Reading the interface between a minibinder and a Nocardiaceae sensory transduction regulator

The binder covered a surface built around one long helix of its target, a sensory transduction regulator from Nocardiaceae. That helix presented threonines and leucines along much of its length and acidic side chains toward its end, and parts of other helices, loops and a strand flanked it. All structures and binding effects described here were predicted by computation, and none is an experimental finding.

Target sequence: MSDAAQTLLARTEAALAPLGAVERADDGSLRFEYSGALCSVSAMTLTDGLDVLALTCVLAWDVPASDAVPQRIATLNADIQFGTVLAVDRGETVDVILRYTFPAGGLDDTALTTMVLLVLSATADARETLA

Starting binder, 75 residues: NKKEKIFKLLRRLGRVVGAILRRKGNPDEQKEEFEEIYEELKEELKDDDFKLIKKAVNLLKEFFKEEYEEYKEEQ

Backbone model:
Amino acid sequence: MSDAAQTLLARTEAALAPLGAVERADDGSLRFEYSGALCSVSAMTLTDGLDVLALTCVLAWDVPASDAVPQRIATLNADIQFGTVLAVDRGETVDVILRYTFPAGGLDDTALTTMVLLVLSATADARETLA
Amino acid sequence: NKKEKIFKLLRRLGRVVGAILRRKGNPDEQKEEFEEIYEELKEELKDDDFKLIKKAVNLLKEFFKEEYEEYKEEQ
């Protein structure tokens, strides 16, 4: 992980700290629970001046695979502004996640925090809808 | 507890912001809902520990105000 990506991740960790415990995983990503959802944040530098933040939040585990799952996901995505809902195929089951990736290195701390909160809000709302 | 209340308020805030961006629903009802959420968040986020989150919420307040005015003009 580059120094710029480490800095972006540290800024993100600081923004999240008032909301609860944030752990660093062995791969360098942030791991935390937000309103019941397990979330991961990673950062990477694509090129100088382009640092990207990626959030992945679990909406549901071990959902039985069925034709209804893609329809349910399409309905969720129609109402989500900040994130995309995906199924992760595990064979007989799928995991449903919300993922959002965006250029973040150039954002000041207020703008960065705003975007992260909007993604986490979408995660919490989508989880409530699936429940 | 206080964190659970903040999480619920932030969820509602994001939902209302998303709805106004999509032009879904009644803009006056959305404005009323946003104002209720904002006033509760202002109280819950008083502690200096929440300074950056408070700034983010205030940014969203200004953004919502602009989107509300545009949506009303489209009506």

The binder's first helix lay against S121, A124, D125 and E128 of the target's long helix, reaching target L19, Y34 and S35 at one end and D79, Q81 and F82 at the other. Its third helix met the target's D109 to L118 stretch, along with A15, P18 and L19. Every edit below was made in the binder, and each mutant was compared with the reference, the best design up to that point, which was at first the starting binder.

Mutant 1 combined F50Y and I53F. F50, in the loop before the third helix, had packed against target P18, and I53, within that helix, against P18 and L19. Predicted binding was reduced, so neither edit was kept. Y50 stayed on P18, and F53 added target T113 and L117 to its partners, while binder F7 lost target S35. The larger ring may have propped the surfaces apart, though this pair alone could not show which edit was responsible.

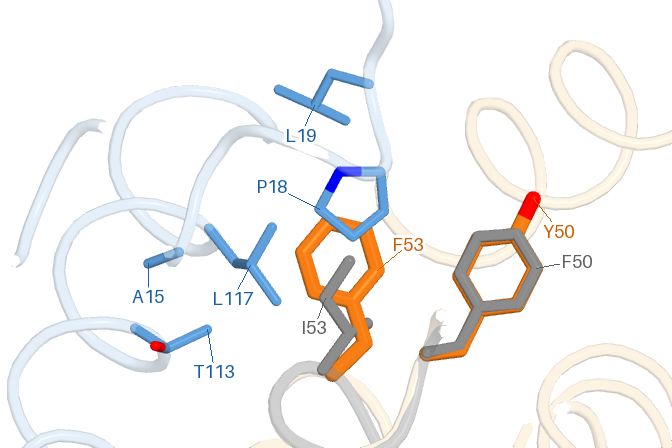
I53F and F50Y near target P18, L19, T113 and L117, with old side chains in gray, new ones in orange and target residues in blue. Throughout, dashed lines are the polar contacts of just the one model drawn; a bond that most other predictions lack is treated as absent in the text.

Mutant 2 carried L60S, replacing a third-helix leucine that had rested on target T114 and L118. Predicted affinity decreased sharply. S60 only grazed T114, and new packing of binder L10 on target L117 and binder R11 on target E128 did not compensate. A small polar side chain probably left uncovered the nonpolar patch that leucine had shielded from water.

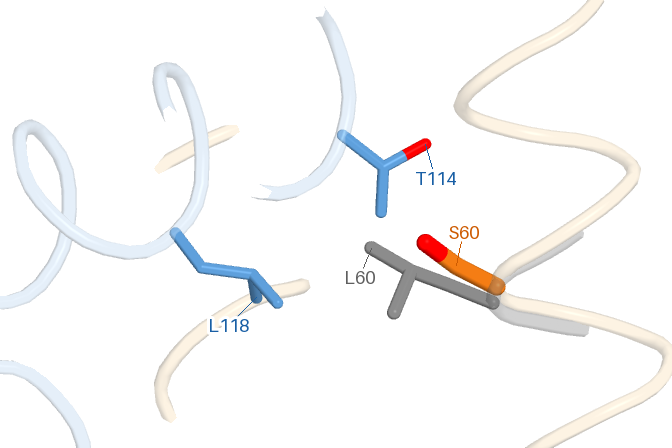
L60S beside target T114 and L118.

Mutant 3 paired L10W with K24V. L10, in the first helix, had made a backbone hydrogen bond to target S121, and K24, in the following loop, a salt bridge with target D79. The pair was predicted to weaken binding greatly. W10 kept its bond, packed on target L117 and S121, and hydrogen-bonded to the L117 backbone. However, V24 had no stable partner, and binder L52 came away from target A15 and T113. Crowding by tryptophan, the missing salt bridge or both could have been the cause.

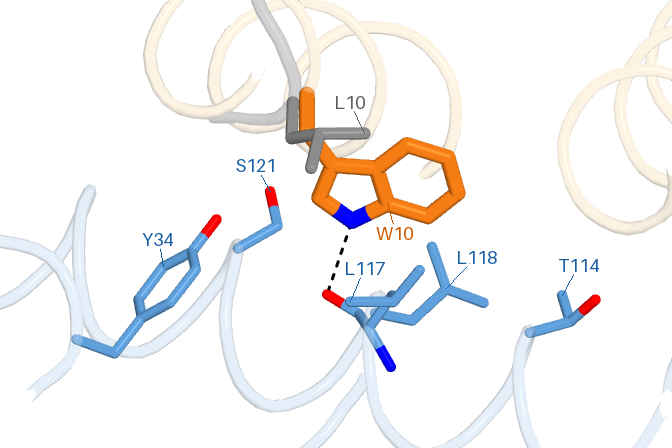
L10W among target Y34, L117, L118 and S121.

Mutant 4 introduced R22F and L52V. R22, late in the first helix, had packed on target D79 and Q81 and hydrogen-bonded to the D79 backbone. L52, in the third helix, had touched target A15, D109 and T113. A large decrease in predicted affinity followed. F22 retained only Q81, V52 no longer reached A15, and binder L21 lost target Q81 and F82. Phenylalanine has no side-chain hydrogen-bond donor, which may have loosened this end of the helix, but the two edits' effects were mixed.

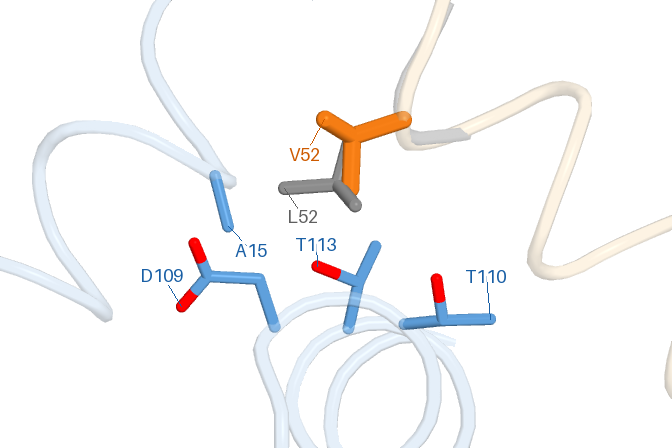
L52V near target A15, D109, T110 and T113.

Mutant 5 made two edits in the first helix, F7M and R15L. F7 had lain against target L19, Y34 and S35, while R15 had formed a salt bridge with target D125. Together they were expected to reduce affinity. M7 held L19 and Y34 but not S35, L15 merely packed on D125, and binder R11 stopped packing there. Replacing a positive charge with a nonpolar group beside an aspartate was a plausible cost, although neither edit was tested alone.

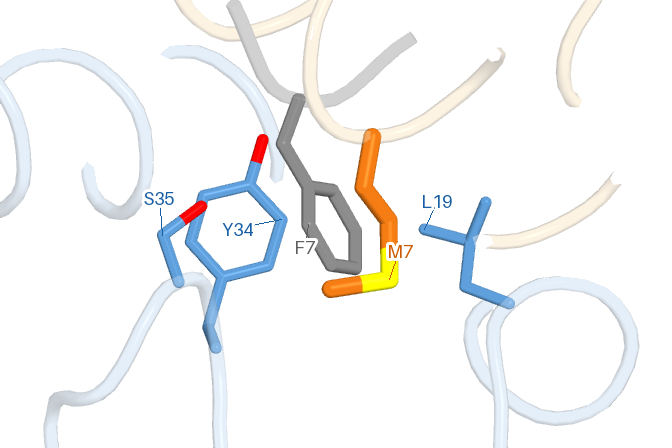
F7M beside target L19, Y34 and S35.

Mutant 6 tested F50Y by itself, at the loop position that had packed on target P18. Predicted binding was essentially unchanged, and the reference stayed as it was. Tyrosine met P18 as phenylalanine had, presumably because either ring can lie against a proline. This pointed to I53F as the likely source of the loss in mutant 1.

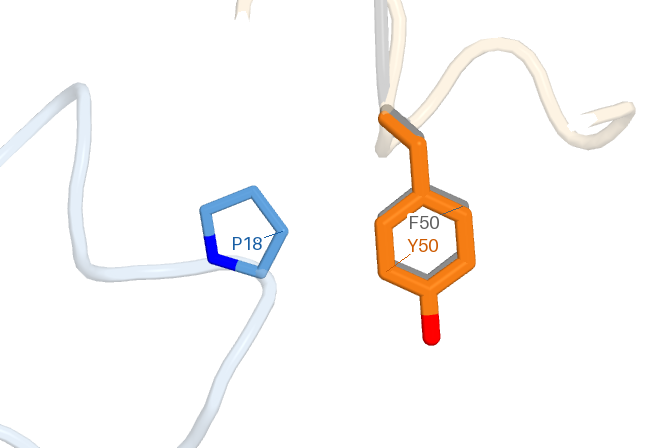
F50Y next to target P18.

Mutant 7 brought together I53K and L60V in the third helix, where I53 had touched target P18 and L19, and L60 target T114 and L118. Predicted binding was severely reduced. The binder could not be placed with confidence, so no new contacts could be read. Burying a lysine charge against nonpolar residues and shortening the side chain at position 60 were both plausible liabilities.

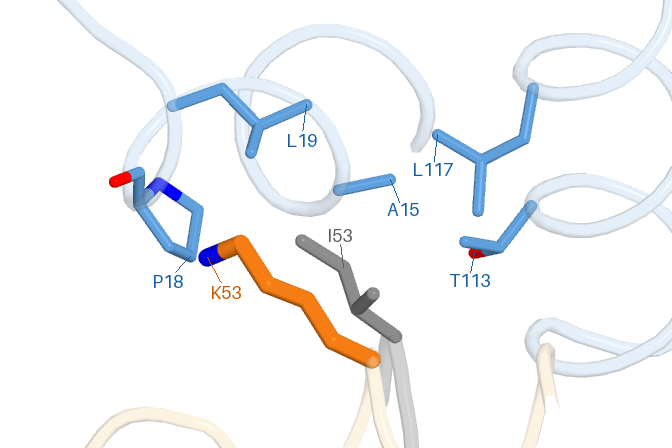
I53K, overlaid on the reference's pose, near target P18, L19, T113 and L117.

Mutant 8 carried L52V alone, shortening the leucine that had spanned target A15, D109 and T113. Predicted affinity decreased. V52 kept D109 and T113 but fell short of A15, suggesting that leucine's extra reach mattered; valine is also less comfortable in a helix. The loss was smaller than in mutant 4, so R22F had probably added a cost of its own there.

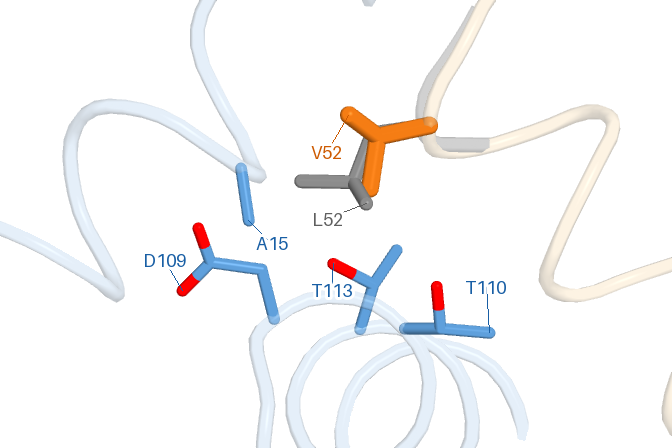
L52V alongside target A15, D109 and T113.

Mutant 9 changed the third helix with A56L. The alanine's methyl group had sat against target T113 and T114. This edit was predicted to weaken binding drastically, and no reliable bound arrangement emerged. The helices probably approached too closely here to admit a leucine.

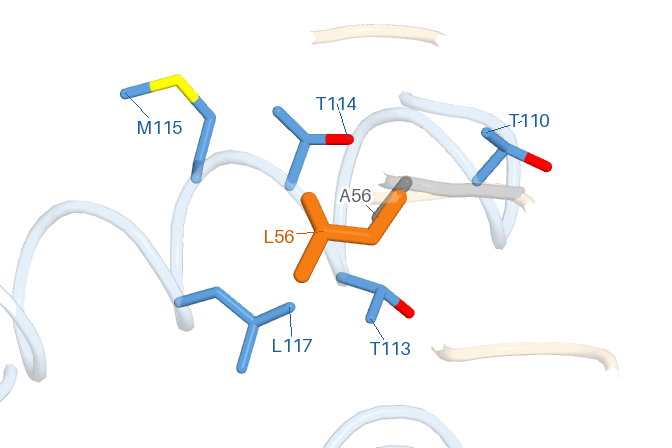
A56L, overlaid on the reference's pose, facing target T110, T113, T114 and L117.

Mutant 10 joined L21P with F50M. L21, in the first helix, had packed on target Q81 and F82, and F50 on target P18. Predicted affinity fell steeply, and the binder's position was again uncertain. Proline lacks the backbone NH needed for helical hydrogen bonding and may have distorted the helix, but removing the ring at position 50 could also have contributed.

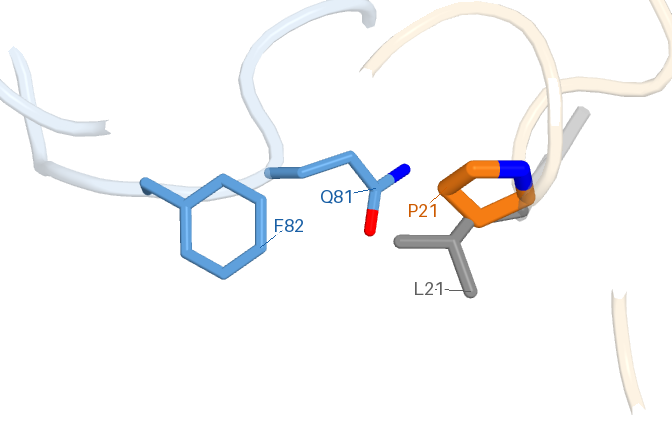
L21P near target Q81 and F82.

Mutant 11 comprised A56G and L60A, trimming the side chains that had touched target T113 and T114, and T114 and L118, respectively. The combination was expected to reduce affinity substantially. G56 made a backbone hydrogen bond to T114, which A60 scarcely reached. Binder V17 and L59 picked up target L118 and A111, but binder R11 lost its backbone bond to target S121. The interface seemed to have shifted around a gap, and glycine may also have destabilized the helix.

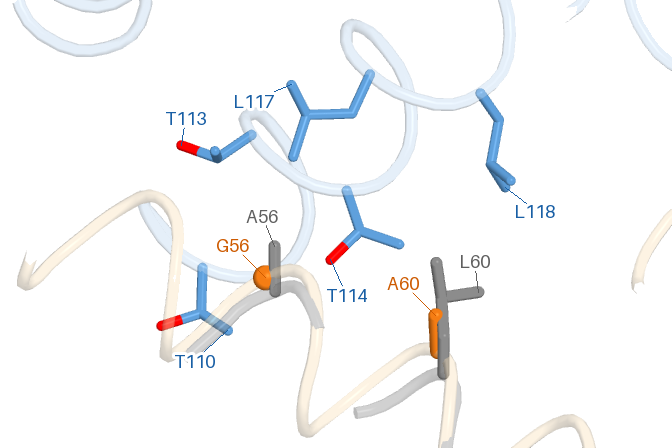
A56G and L60A opposite target T113, T114, L117 and L118.

Mutant 12 altered adjacent third-helix leucines with L59V and L60Q. L59 had rested on target T110, and L60 on target T114 and L118. Once more, predicted binding was greatly reduced. V59 moved to T114, Q60 retained only L118, and binder L52 gained target T110. Glutamine's polar amide probably suited this patch poorly. Every mutant lacking L60 had fared much worse, although only L60S isolated that position.

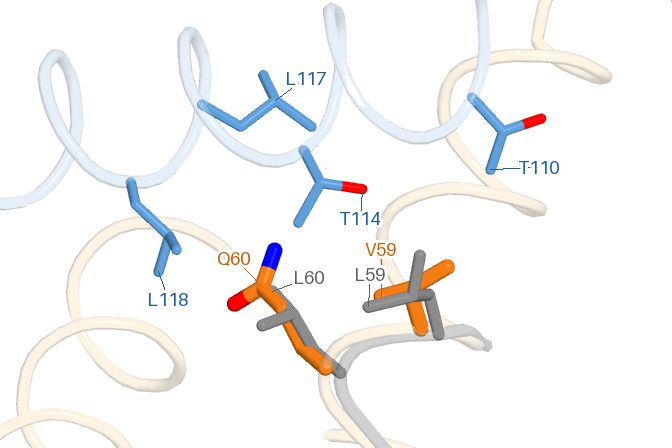
L59V and L60Q near target T110, T114 and L118.

Mutant 13 reversed a charge with D49K, in the loop before the third helix, where the aspartate had only brushed target P18. Predicted binding was improved, and this mutant became the reference. K49 touched P18 just as lightly, so direct contacts did not explain the gain. The lysine may have eased long-range repulsion from the acidic target, or relieved a run of three aspartates in the binder's own loop.

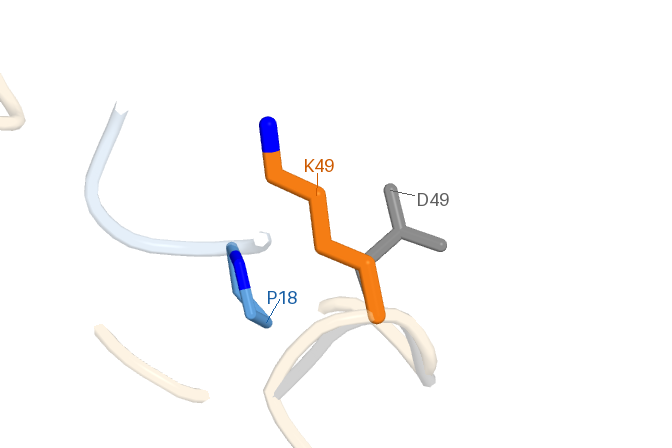
D49K close to target P18.

Mutant 14 added L21H to the new reference, replacing the first-helix leucine that had lain on target Q81 and F82. The edit was predicted to weaken binding and was dropped. H21 made only glancing contact with Q81 and none with F82. The flatter, more polar histidine was probably a poor substitute for leucine against a phenylalanine ring.

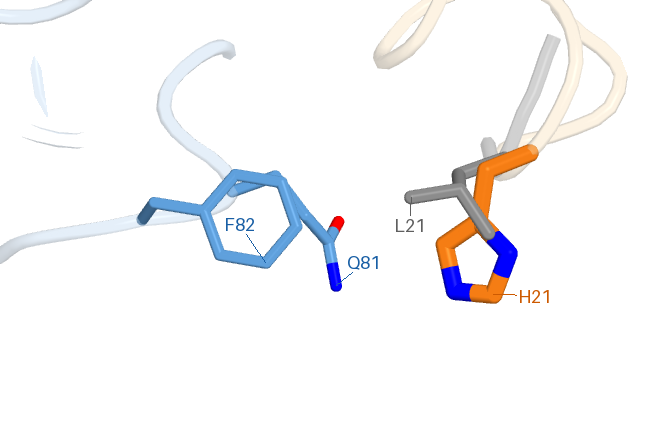
L21H beside target Q81 and F82.

Mutant 15 placed K24P in the loop after the first helix, where lysine had formed a salt bridge with target D79. Predicted affinity decreased. Like V24 earlier, P24 found no lasting partner, and added packing elsewhere, including binder V17 on target L118 and binder I53 on target L117, did not make up the difference. The lost charge pair was the simplest explanation, though proline may also have constrained the loop.

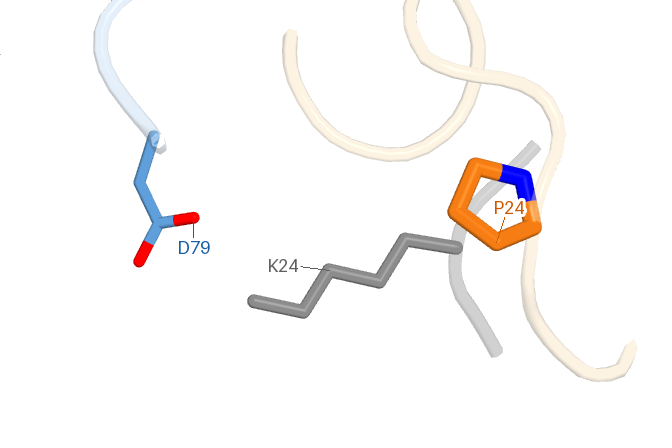
K24P near target D79.

Mutant 16 introduced F7E and K8E early in the first helix. F7 had packed on target L19, Y34 and S35, whereas K8 had made no consistent target contact. The pair was expected to enhance affinity and became the reference. E7 gave up L19 but still packed on Y34 and S35, and it gained a hydrogen bond to the S35 backbone. E8 lay near target E128, a normally unfavorable meeting of like charges. The new bond may have helped, and glutamates near a helix's N-terminus can stabilize it, but neither edit could be credited separately.

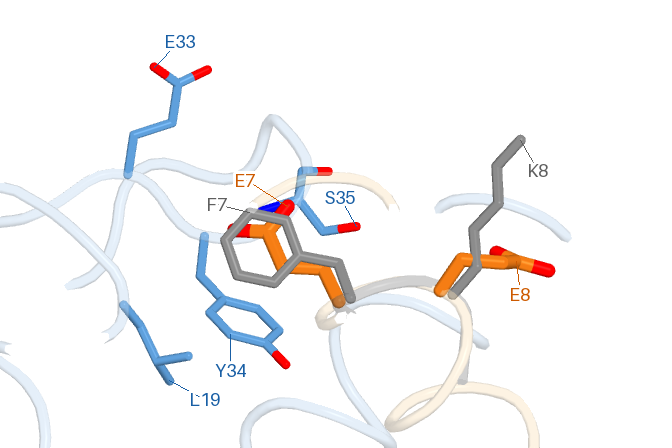
F7E and K8E, with target L19, E33, Y34 and S35.

The best design overall was mutant 16, which carried F7E, K8E and D49K. Its predicted binding was improved over the starting binder's, and its interface was modelled with confidence.

Final binder: NKKEKIEELLRRLGRVVGAILRRKGNPDEQKEEFEEIYEELKEELKDDKFKLIKKAVNLLKEFFKEEYEEYKEEQ

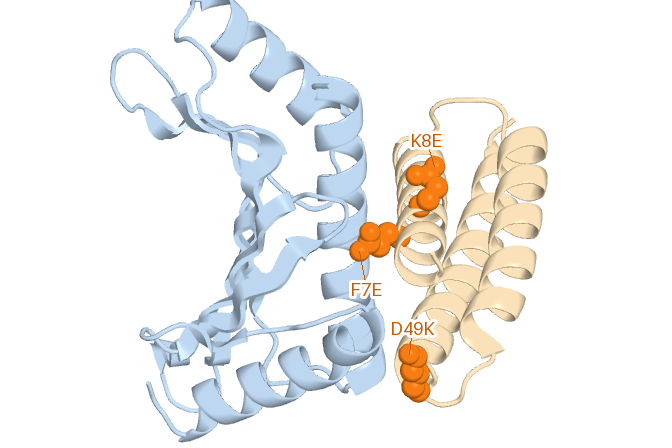
The whole final complex, with the target in pale blue, the binder in pale orange and side chains that differ from the start as orange spheres.

Against this target, the predictions favored a closely fitted, nonpolar third helix: leucine at binder position 60 over target T114 and L118, alanine at 56 against T113 and T114, isoleucine at 53 on P18 and L19, and leucine at 52 reaching A15. Either phenylalanine or tyrosine at 50 suited target P18, and leucine at 21 suited Q81 and F82. Around this packing, they favored lysine at binder position 24 for target D79, and probably arginine at 22 for D79 and at 15 for D125. Binder R11 paired with target D125 and E128 in the final design but was never edited. Lysine at 49 and the glutamate pair at 7 and 8 were also favored, for less certain reasons. The predictions argued against extra bulk at 56 and probably 53, smaller or polar replacements for the interface leucines at 21, 52 and 60, and giving up the charge pairs with the target's aspartates. Additional contacts alone were no guarantee of stronger predicted binding.